# Designing a nanobody against a ribonuclease P protein

The target is the ribonuclease P protein component from Rikenellaceae: MTKVERLHTEGKKYYSYPYRLYVLDNTDGDADETVISVPKKIFKRAVKRNLVRRRTREALRHIKKECPDFAGKDILMVYTANEILEYGKIAECLSNALAKVAQGA

The starting nanobody, numbered sequentially rather than by an antibody scheme: QVQLQESGGGLVQAGGSLRLSCAASGGSLFLYRMAWFRQAPGKAREFAAGISRLGYETDYEDSVKGRFTISRDNAKNTMYLQMNSLKPEDTAVYYCAATTETDLGELRYEDVKFYWGKGTQVTVSS

Predicted structure:
Amino acid sequence: MTKVERLHTEGKKYYSYPYRLYVLDNTDGDADETVISVPKKIFKRAVKRNLVRRRTREALRHIKKECPDFAGKDILMVYTANEILEYGKIAECLSNALAKVAQGA
Amino acid sequence: QVQLQESGGGLVQAGGSLRLSCAASGGSLFLYRMAWFRQAPGKAREFAAGISRLGYETDYEDSVKGRFTISRDNAKNTMYLQMNSLKPEDTAVYYCAATTETDLGELRYEDVKFYWGKGTQVTVSS
Repeated sequence: MTKVERLHTEGKKYYSYPYRLYVLDNTDGDADETVISVPKKIFKRAVKRNLVRRRTREALRHIKKECPDFAGKDILMVYTANEILEYGKIAECLSNALAKVAQGA
Repeated sequence: QVQLQESGGGLVQAGGSLRLSCAASGGSLFLYRMAWFRQAPGKAREFAAGISRLGYETDYEDSVKGRFTISRDNAKNTMYLQMNSLKPEDTAVYYCAATTETDLGELRYEDVKFYWGKGTQVTVSS
């Protein structure tokens, strides 16, 4: 079973627009893994999907600097909006989703 | 749980400036959407300014817009309110407020459980 399949199947689910998160504790002793999924069904152009991934990854880097509570977790992040949100909005929305994870940890 | 302590209040002449601070302990402020509320004598506590978790989004009551600036420094676990061009009607107890609740809409109109500071008095003389 792939890491993505395991996250989808076994991960604890959190939702906050535009993100759906699946979270597992990383017990394998390897580096924490984050997978960012932007559905091809919604964004057919790869350049758009990559823009969302890049903005999400940069926002995540910022959040992790300010809150280390996510160490030791594997996370699948699924972007569910049908539009490309501006960076500041993505960052605030991702922080809302991750706040639920921190409260649930 | 987070505990909030305001500082920086005092007596100032009209037209002057003050900077309020809200220091947090017992938890990281990253988890919190934050706001300043104020309560003038004989009035209900009312929203003055609000700020999102990372500081990218802010909101202000119309009467303070352009004069007050809310900010936060999550690394220092502190929120600020810079108050310029102060008027006697700005006289109030100013409260720092924080909430972890998500998906609740606009910053100023959250009908949510806040953790509150003790308040700091700001008095603006004419």

All structures and binding outcomes here are computed, and none is measured in an experiment.

## 1. Mutant R33I, S52L, E101A

Q: What happens when the nanobody takes R33I in CDR1, S52L in CDR2 and E101A in CDR3?

A: The modelled interface improves, and this mutant becomes the working design. Leu52 lies against the target's Glu92 without the hydrogen bond serine made, while positions 33 and 101 have no stable contact before or after. Elsewhere, the nanobody's Phe30, Leu31 and Leu54 newly reach target Ala99, Gln103 and His62, respectively, though losses include Glu57's salt bridge to target Lys89. The added packing may outweigh those losses, but no single mutation can be credited.

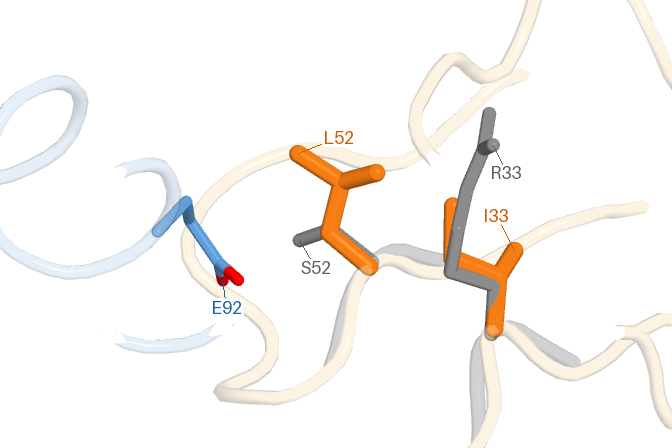
S52L and R33I are shown with target Glu92, with old side chains in gray, new ones in orange and target residues in blue. Here and below, any dashes link polar atoms that lie close in one sampled model; only those that persist from model to model count as bonds in the text.

## 2. Mutant F30Y, G55R, T102L

Q: How does the design fare with F30Y in CDR1, G55R in CDR2 and T102L in CDR3?

A: It is far inferior by the score, with no reliable placement on the target, so the mutations are dropped. In the working design, Phe30 sits in a largely nonpolar target patch around Ile63, Cys67 and Phe70, and Gly55's backbone hydrogen-bonds to target Glu92. A hydroxyl in that patch or an arginine in place of glycine could each be disruptive.

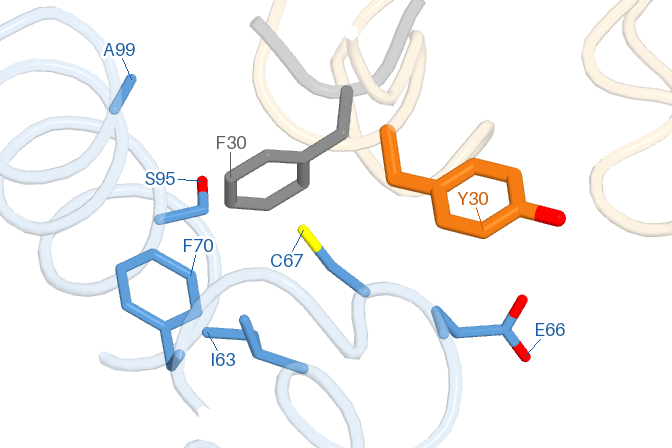
F30Y is shown with target Ile63, Cys67, Phe70, Ser95 and Ala99.

## 3. Mutant T102S

Q: What does removing a methyl group from CDR3 with T102S do?

A: Predicted binding is essentially unchanged, and the working design keeps Thr102. Threonine rests against the target's Asn96, whereas serine hydrogen-bonds to it, and the nanobody's Leu54 loses touch with target His62. These small changes appear to cancel.

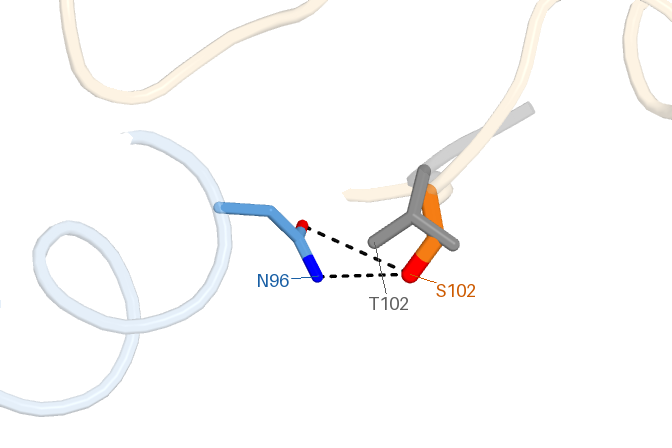
T102S is shown with target Asn96.

## 4. Mutant L52M, Y56G

Q: What follows from pairing L52M with Y56G in CDR2?

A: The pair is predicted to diminish binding and is set aside. Met52 meets the target's Glu92 as leucine did. Gly56 keeps the backbone hydrogen bond to Glu92 but loses tyrosine's hydrogen bond to target His62 and its packing against His62, Tyr87, Gly88, Ala91 and Glu92. The missing ring is the likelier cause, though it is not tested alone.

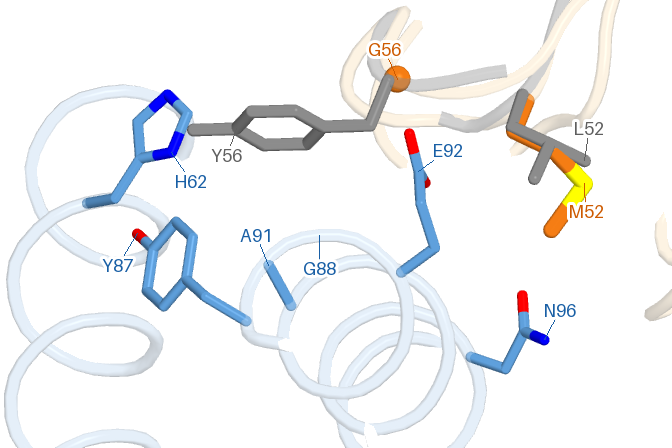
Y56G and L52M are shown with target His62, Tyr87, Gly88, Ala91 and Glu92.

## 5. Mutant G55L, Y56K, T102D

Q: What is the effect of G55L and Y56K in CDR2, together with T102D in CDR3?

A: By the model, this mutant is much less likely to bind, and it is discarded. No convincing complex emerges. The nanobody's Gly55 and Tyr56 normally make backbone hydrogen bonds to target Glu92, so added bulk at 55 and a flexible, charged chain at 56 may unseat the loop. The part played by Asp102 cannot be separated out.

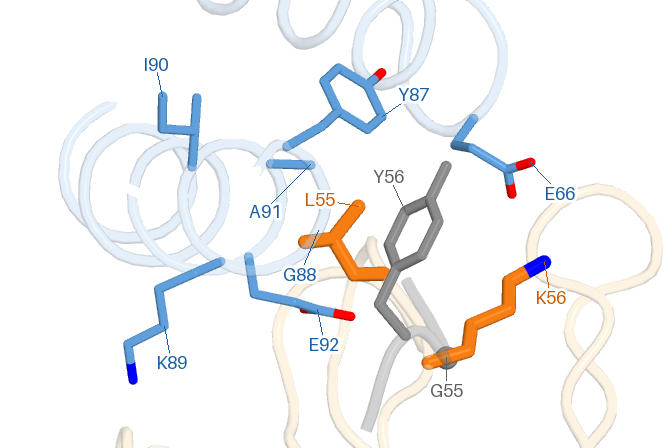
Y56K and G55L, overlaid on the working design's pose, are shown with target Glu66 and Tyr87 through Glu92.

## 6. Mutant T102D, G105E

Q: How do two acidic mutations in CDR3, T102D and G105E, affect the design?

A: They are predicted to boost binding, and both enter the working design. Asp102 preserves threonine's packing against target Asn96 and adds a salt bridge to target Lys100. Position 105 makes no lasting contact as either glycine or glutamate. The new charge pair is a plausible explanation, although Glu105 may contribute indirectly.

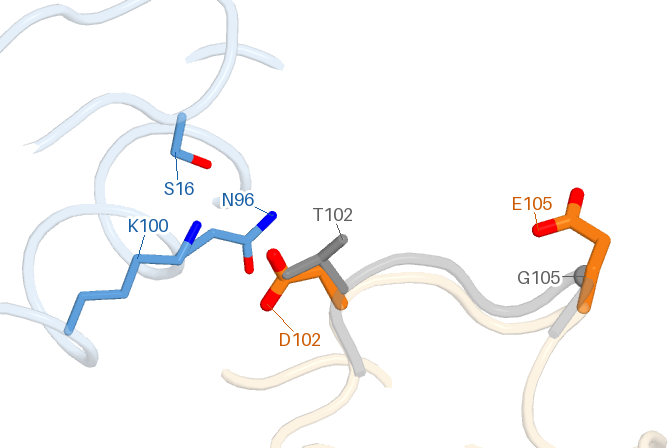
T102D and G105E are shown with target Ser16, Asn96 and Lys100.

## 7. Mutant G55M

Q: What happens when G55M alone is made in CDR2?

A: The modelled interface deteriorates sharply, so Gly55 stays. Methionine loses the backbone hydrogen bond to target Glu92 and only grazes Tyr87, Gly88 and Glu92. Its nanobody neighbour Tyr56 also loses its backbone bond to Glu92, along with packing against Gly88 and Glu92. This suggests that glycine's small size or backbone flexibility lets the loop lie close to the target helix.

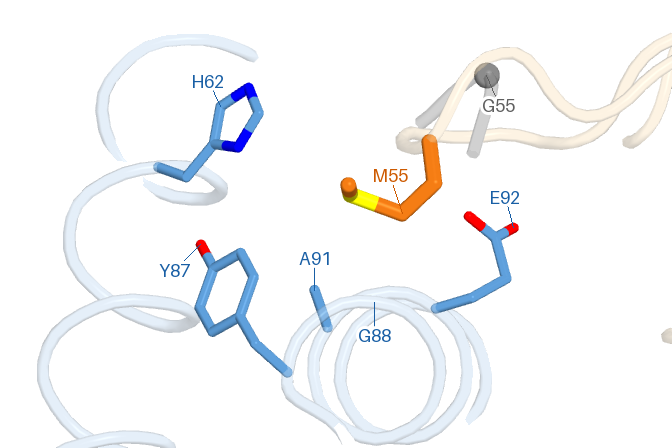
G55M is shown with target His62, Tyr87, Gly88, Ala91 and Glu92.

## 8. Mutant F30T, L31R, R53N

Q: How do F30T and L31R in CDR1 fare alongside R53N in CDR2?

A: By the score, the combination is far inferior and is not kept. The model cannot place it with confidence. In the working design, Phe30 covers the target's nonpolar patch, Leu31 meets target Ala99 and Gln103, and Arg53 lies along target Ser95 and Ala99 while hydrogen-bonding to Asn96. Lost hydrophobic surface and asparagine's shorter reach could both matter.

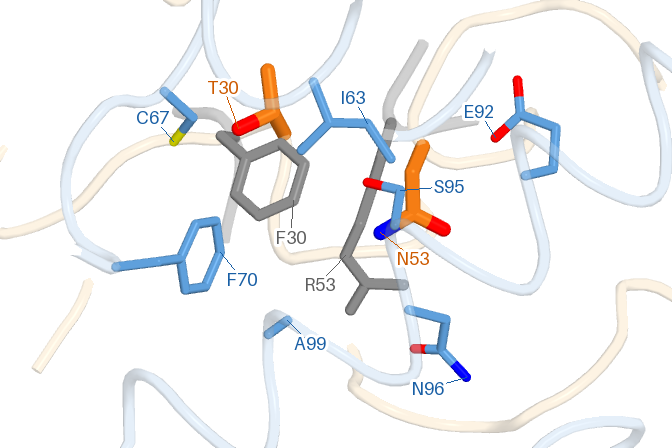
F30T and R53N are shown with target Ile63, Cys67, Phe70, Glu92, Ser95, Asn96 and Ala99.

## 9. Mutant S28N, L54I

Q: What comes of S28N in CDR1 with L54I in CDR2?

A: The mutant is less likely to bind, by the model, and the working design stands. Position 28 only brushes the target either way. Ile54 retains leucine's contacts with target Ala91, Glu92 and Ser95 but misses Ile63. The nanobody's Tyr56 also trades target His62 and Ala91 for Glu86 and Lys89. Branching nearer the backbone at 54 may shift the loop, though Asn28 could share responsibility.

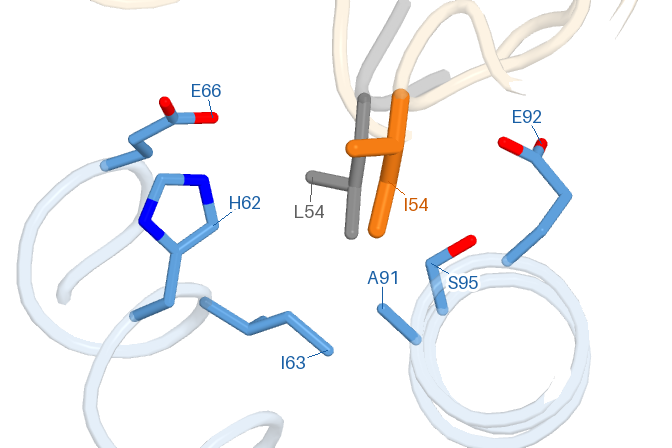
L54I is shown with target His62, Ile63, Ala91, Glu92 and Ser95.

## 10. Mutant F30E

Q: What does the single CDR1 mutation F30E do?

A: It is predicted to diminish binding greatly, leaving no dependable bound structure, and Phe30 is retained. The ring normally contacts target Ile63, Cys67, Phe70, Ser95, Leu98 and Ala99. Glutamate would remove that aromatic packing and put a charge in mostly nonpolar surroundings, where shedding water is costly. Here the effect belongs to position 30 alone.

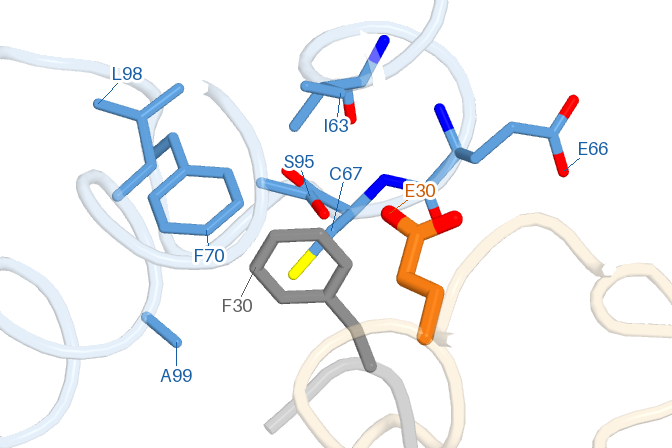
F30E is shown with target Ile63, Cys67, Phe70, Ser95, Leu98 and Ala99.

## 11. Mutant D102V

Q: How does the design respond to D102V in CDR3?

A: The modelled interface deteriorates substantially, so Asp102 remains. Valine still touches target Asn96 but cannot form the salt bridge to Lys100. With no other mutation involved, this supports the inference that charge pairing matters here.

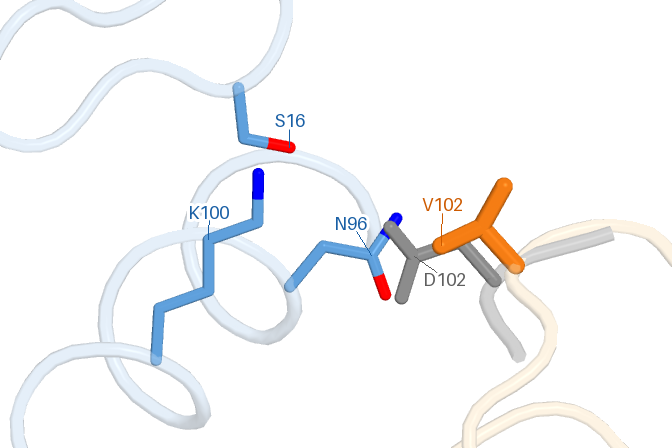
D102V is shown with target Ser16, Asn96 and Lys100.

## 12. Mutant L31I, L54F

Q: What results from exchanging two leucines, with L31I in CDR1 and L54F in CDR2?

A: The mutant is far inferior by the score, and both leucines stay. Ile31 holds on to target Ala99 but loses Gln103. Phe54 gains target His62 while giving up packing against Glu92 and Ser95, and the nanobody's Tyr56 loses its hydrogen bond and packing with His62. The larger ring may displace tyrosine from that histidine, but the two mutations' effects are not separated.

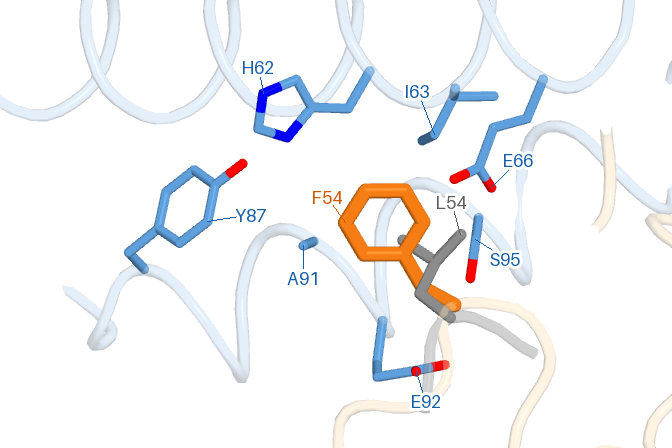
L54F is shown with target His62, Ile63, Ala91, Glu92 and Ser95.

## 13. Mutant S28G, F30L, L52I

Q: What happens with S28G and F30L in CDR1, plus L52I in CDR2?

A: Binding becomes much less likely, by the model, and all three are dropped. With no trustworthy complex to inspect, only the old contacts offer clues. The nanobody's Ser28 skims target Cys67 and Leu52 leans on target Glu92, whereas Phe30 packs broadly. Leucine may be too small or differently shaped to replace the ring, although the other mutations cloud that reading.

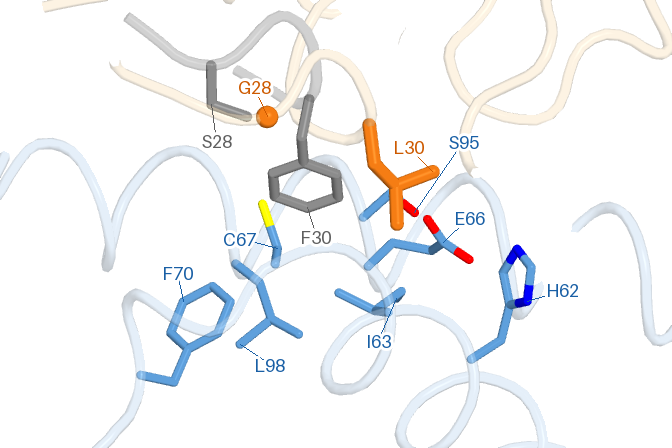
F30L and S28G are shown with target Ile63, Cys67, Phe70, Ser95 and Leu98.

## 14. Mutant Y109N

Q: What is the effect of Y109N, which swaps an aromatic ring in CDR3 for a small amide?

A: This mutant is superior by the score and becomes the working design. Neither tyrosine nor asparagine at 109 makes a persistent contact with the target, so the contacts do not explain the gain.

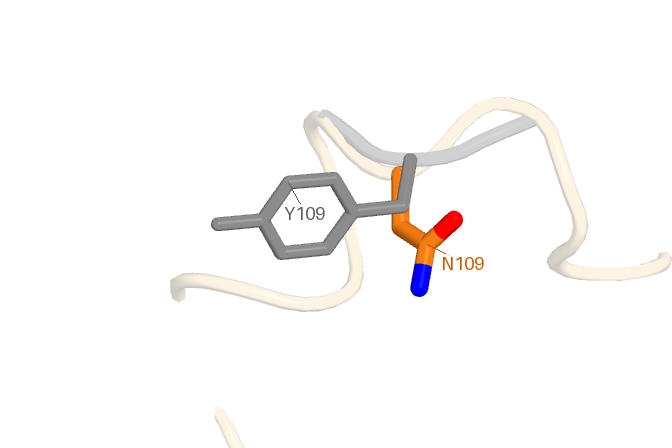
Y109N is shown with no target residue near enough to draw.

## 15. Mutant F30Q, L54F

Q: How does F30Q in CDR1 fare with L54F in CDR2?

A: Together they are predicted to diminish binding severely, and neither is adopted. The model finds no credible binding arrangement. Glutamine puts a polar amide where Phe30 meets the target's nonpolar patch, and phenylalanine enlarges a side chain already fitted against target Ile63, Ala91, Glu92 and Ser95. Either could disturb these adjoining contacts.

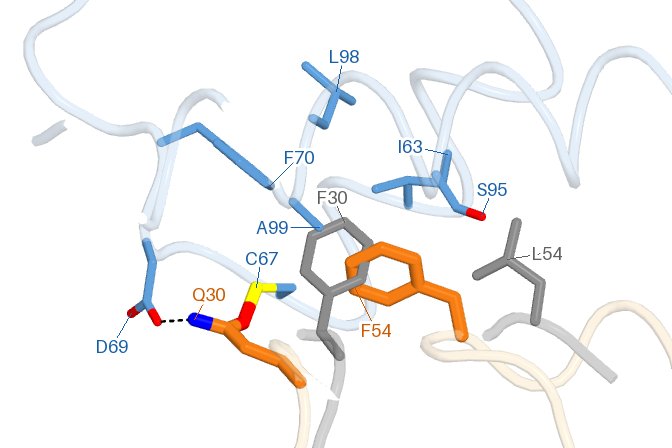
L54F and F30Q are shown with target Ile63, Cys67, Ser95, Leu98 and Ala99.

## 16. Mutant F30L, L54S, Y56R

Q: What follows from F30L in CDR1 with L54S and Y56R in CDR2?

A: The model rates this mutant far less likely to bind, and the working design is unchanged. Its position on the target is unresolved. The mutations shrink the nanobody side chains that meet target Ile63 and Ser95, and replace the tyrosine that hydrogen-bonds to target His62. A combined loss of packing is a reasonable explanation.

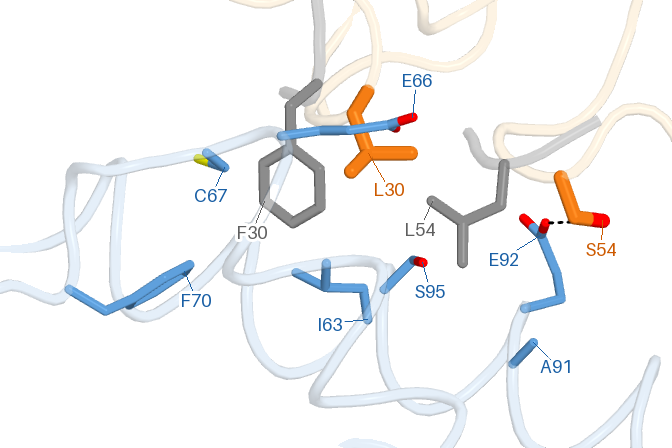
F30L and L54S are shown with target Ile63, Cys67, Ala91, Glu92 and Ser95.

## 17. Mutant D102L

Q: What does D102L do in CDR3?

A: The result is inferior by the score, and Asp102 is kept. Like valine, leucine packs against target Asn96 but forfeits the salt bridge to Lys100, again pointing to the value of the charge. The contacts do not show why leucine costs less than valine.

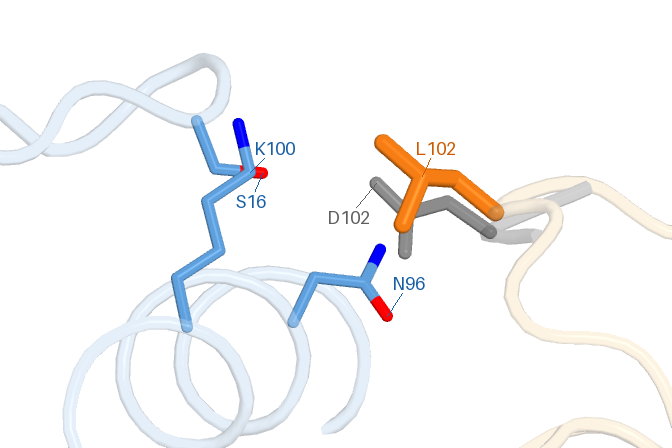
D102L is shown with target Ser16, Asn96 and Lys100.

## The resulting design

The best design overall carries R33I, S52L, E101A, T102D, G105E and Y109N. It is far superior to the start by the score, and its interface is predicted with confidence.

Its sequence is: QVQLQESGGGLVQAGGSLRLSCAASGGSLFLYIMAWFRQAPGKAREFAAGILRLGYETDYEDSVKGRFTISRDNAKNTMYLQMNSLKPEDTAVYYCAATTADDLEELRNEDVKFYWGKGTQVTVSS

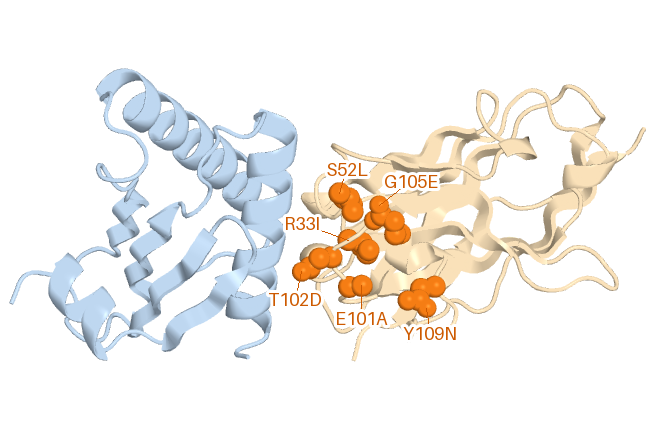
The whole final complex shows the target in pale blue and the nanobody in pale orange, with side chains that differ from the start as orange spheres.

## What this target wants from a binder

The predictions favor hydrophobic packing across the target's helical surface, bordered by polar contacts. In CDR1, they favor phenylalanine at 30, against target Ile63, Cys67, Ser95, Leu98 and Ala99, and leucine at 31, against Ala99 and Gln103.

In CDR2, nanobody residues 53 to 56 make backbone hydrogen bonds to target Glu92, with Leu52 packed alongside. The preferred loop has Arg53 reaching target Asn96, Leu54 reaching target Ile63, glycine at 55, and Tyr56 supplying a broad ring and a hydrogen bond to target His62. In CDR3, aspartate at 102 is favored opposite target Lys100. Framework Asn74 also touches target Glu66, but its importance is untested.

The clearest changes to avoid, each tested alone, are glutamate at nanobody position 30, methionine at 55, and valine or leucine at 102. The predictions also disfavor the other replacements tried for Phe30 and those tried for Leu31, Arg53, Leu54 and Tyr56, though that evidence comes from combined mutations. Even swaps between hydrophobic residues fare poorly in those combinations, which suggests that this surface selects for shape as well as nonpolar character.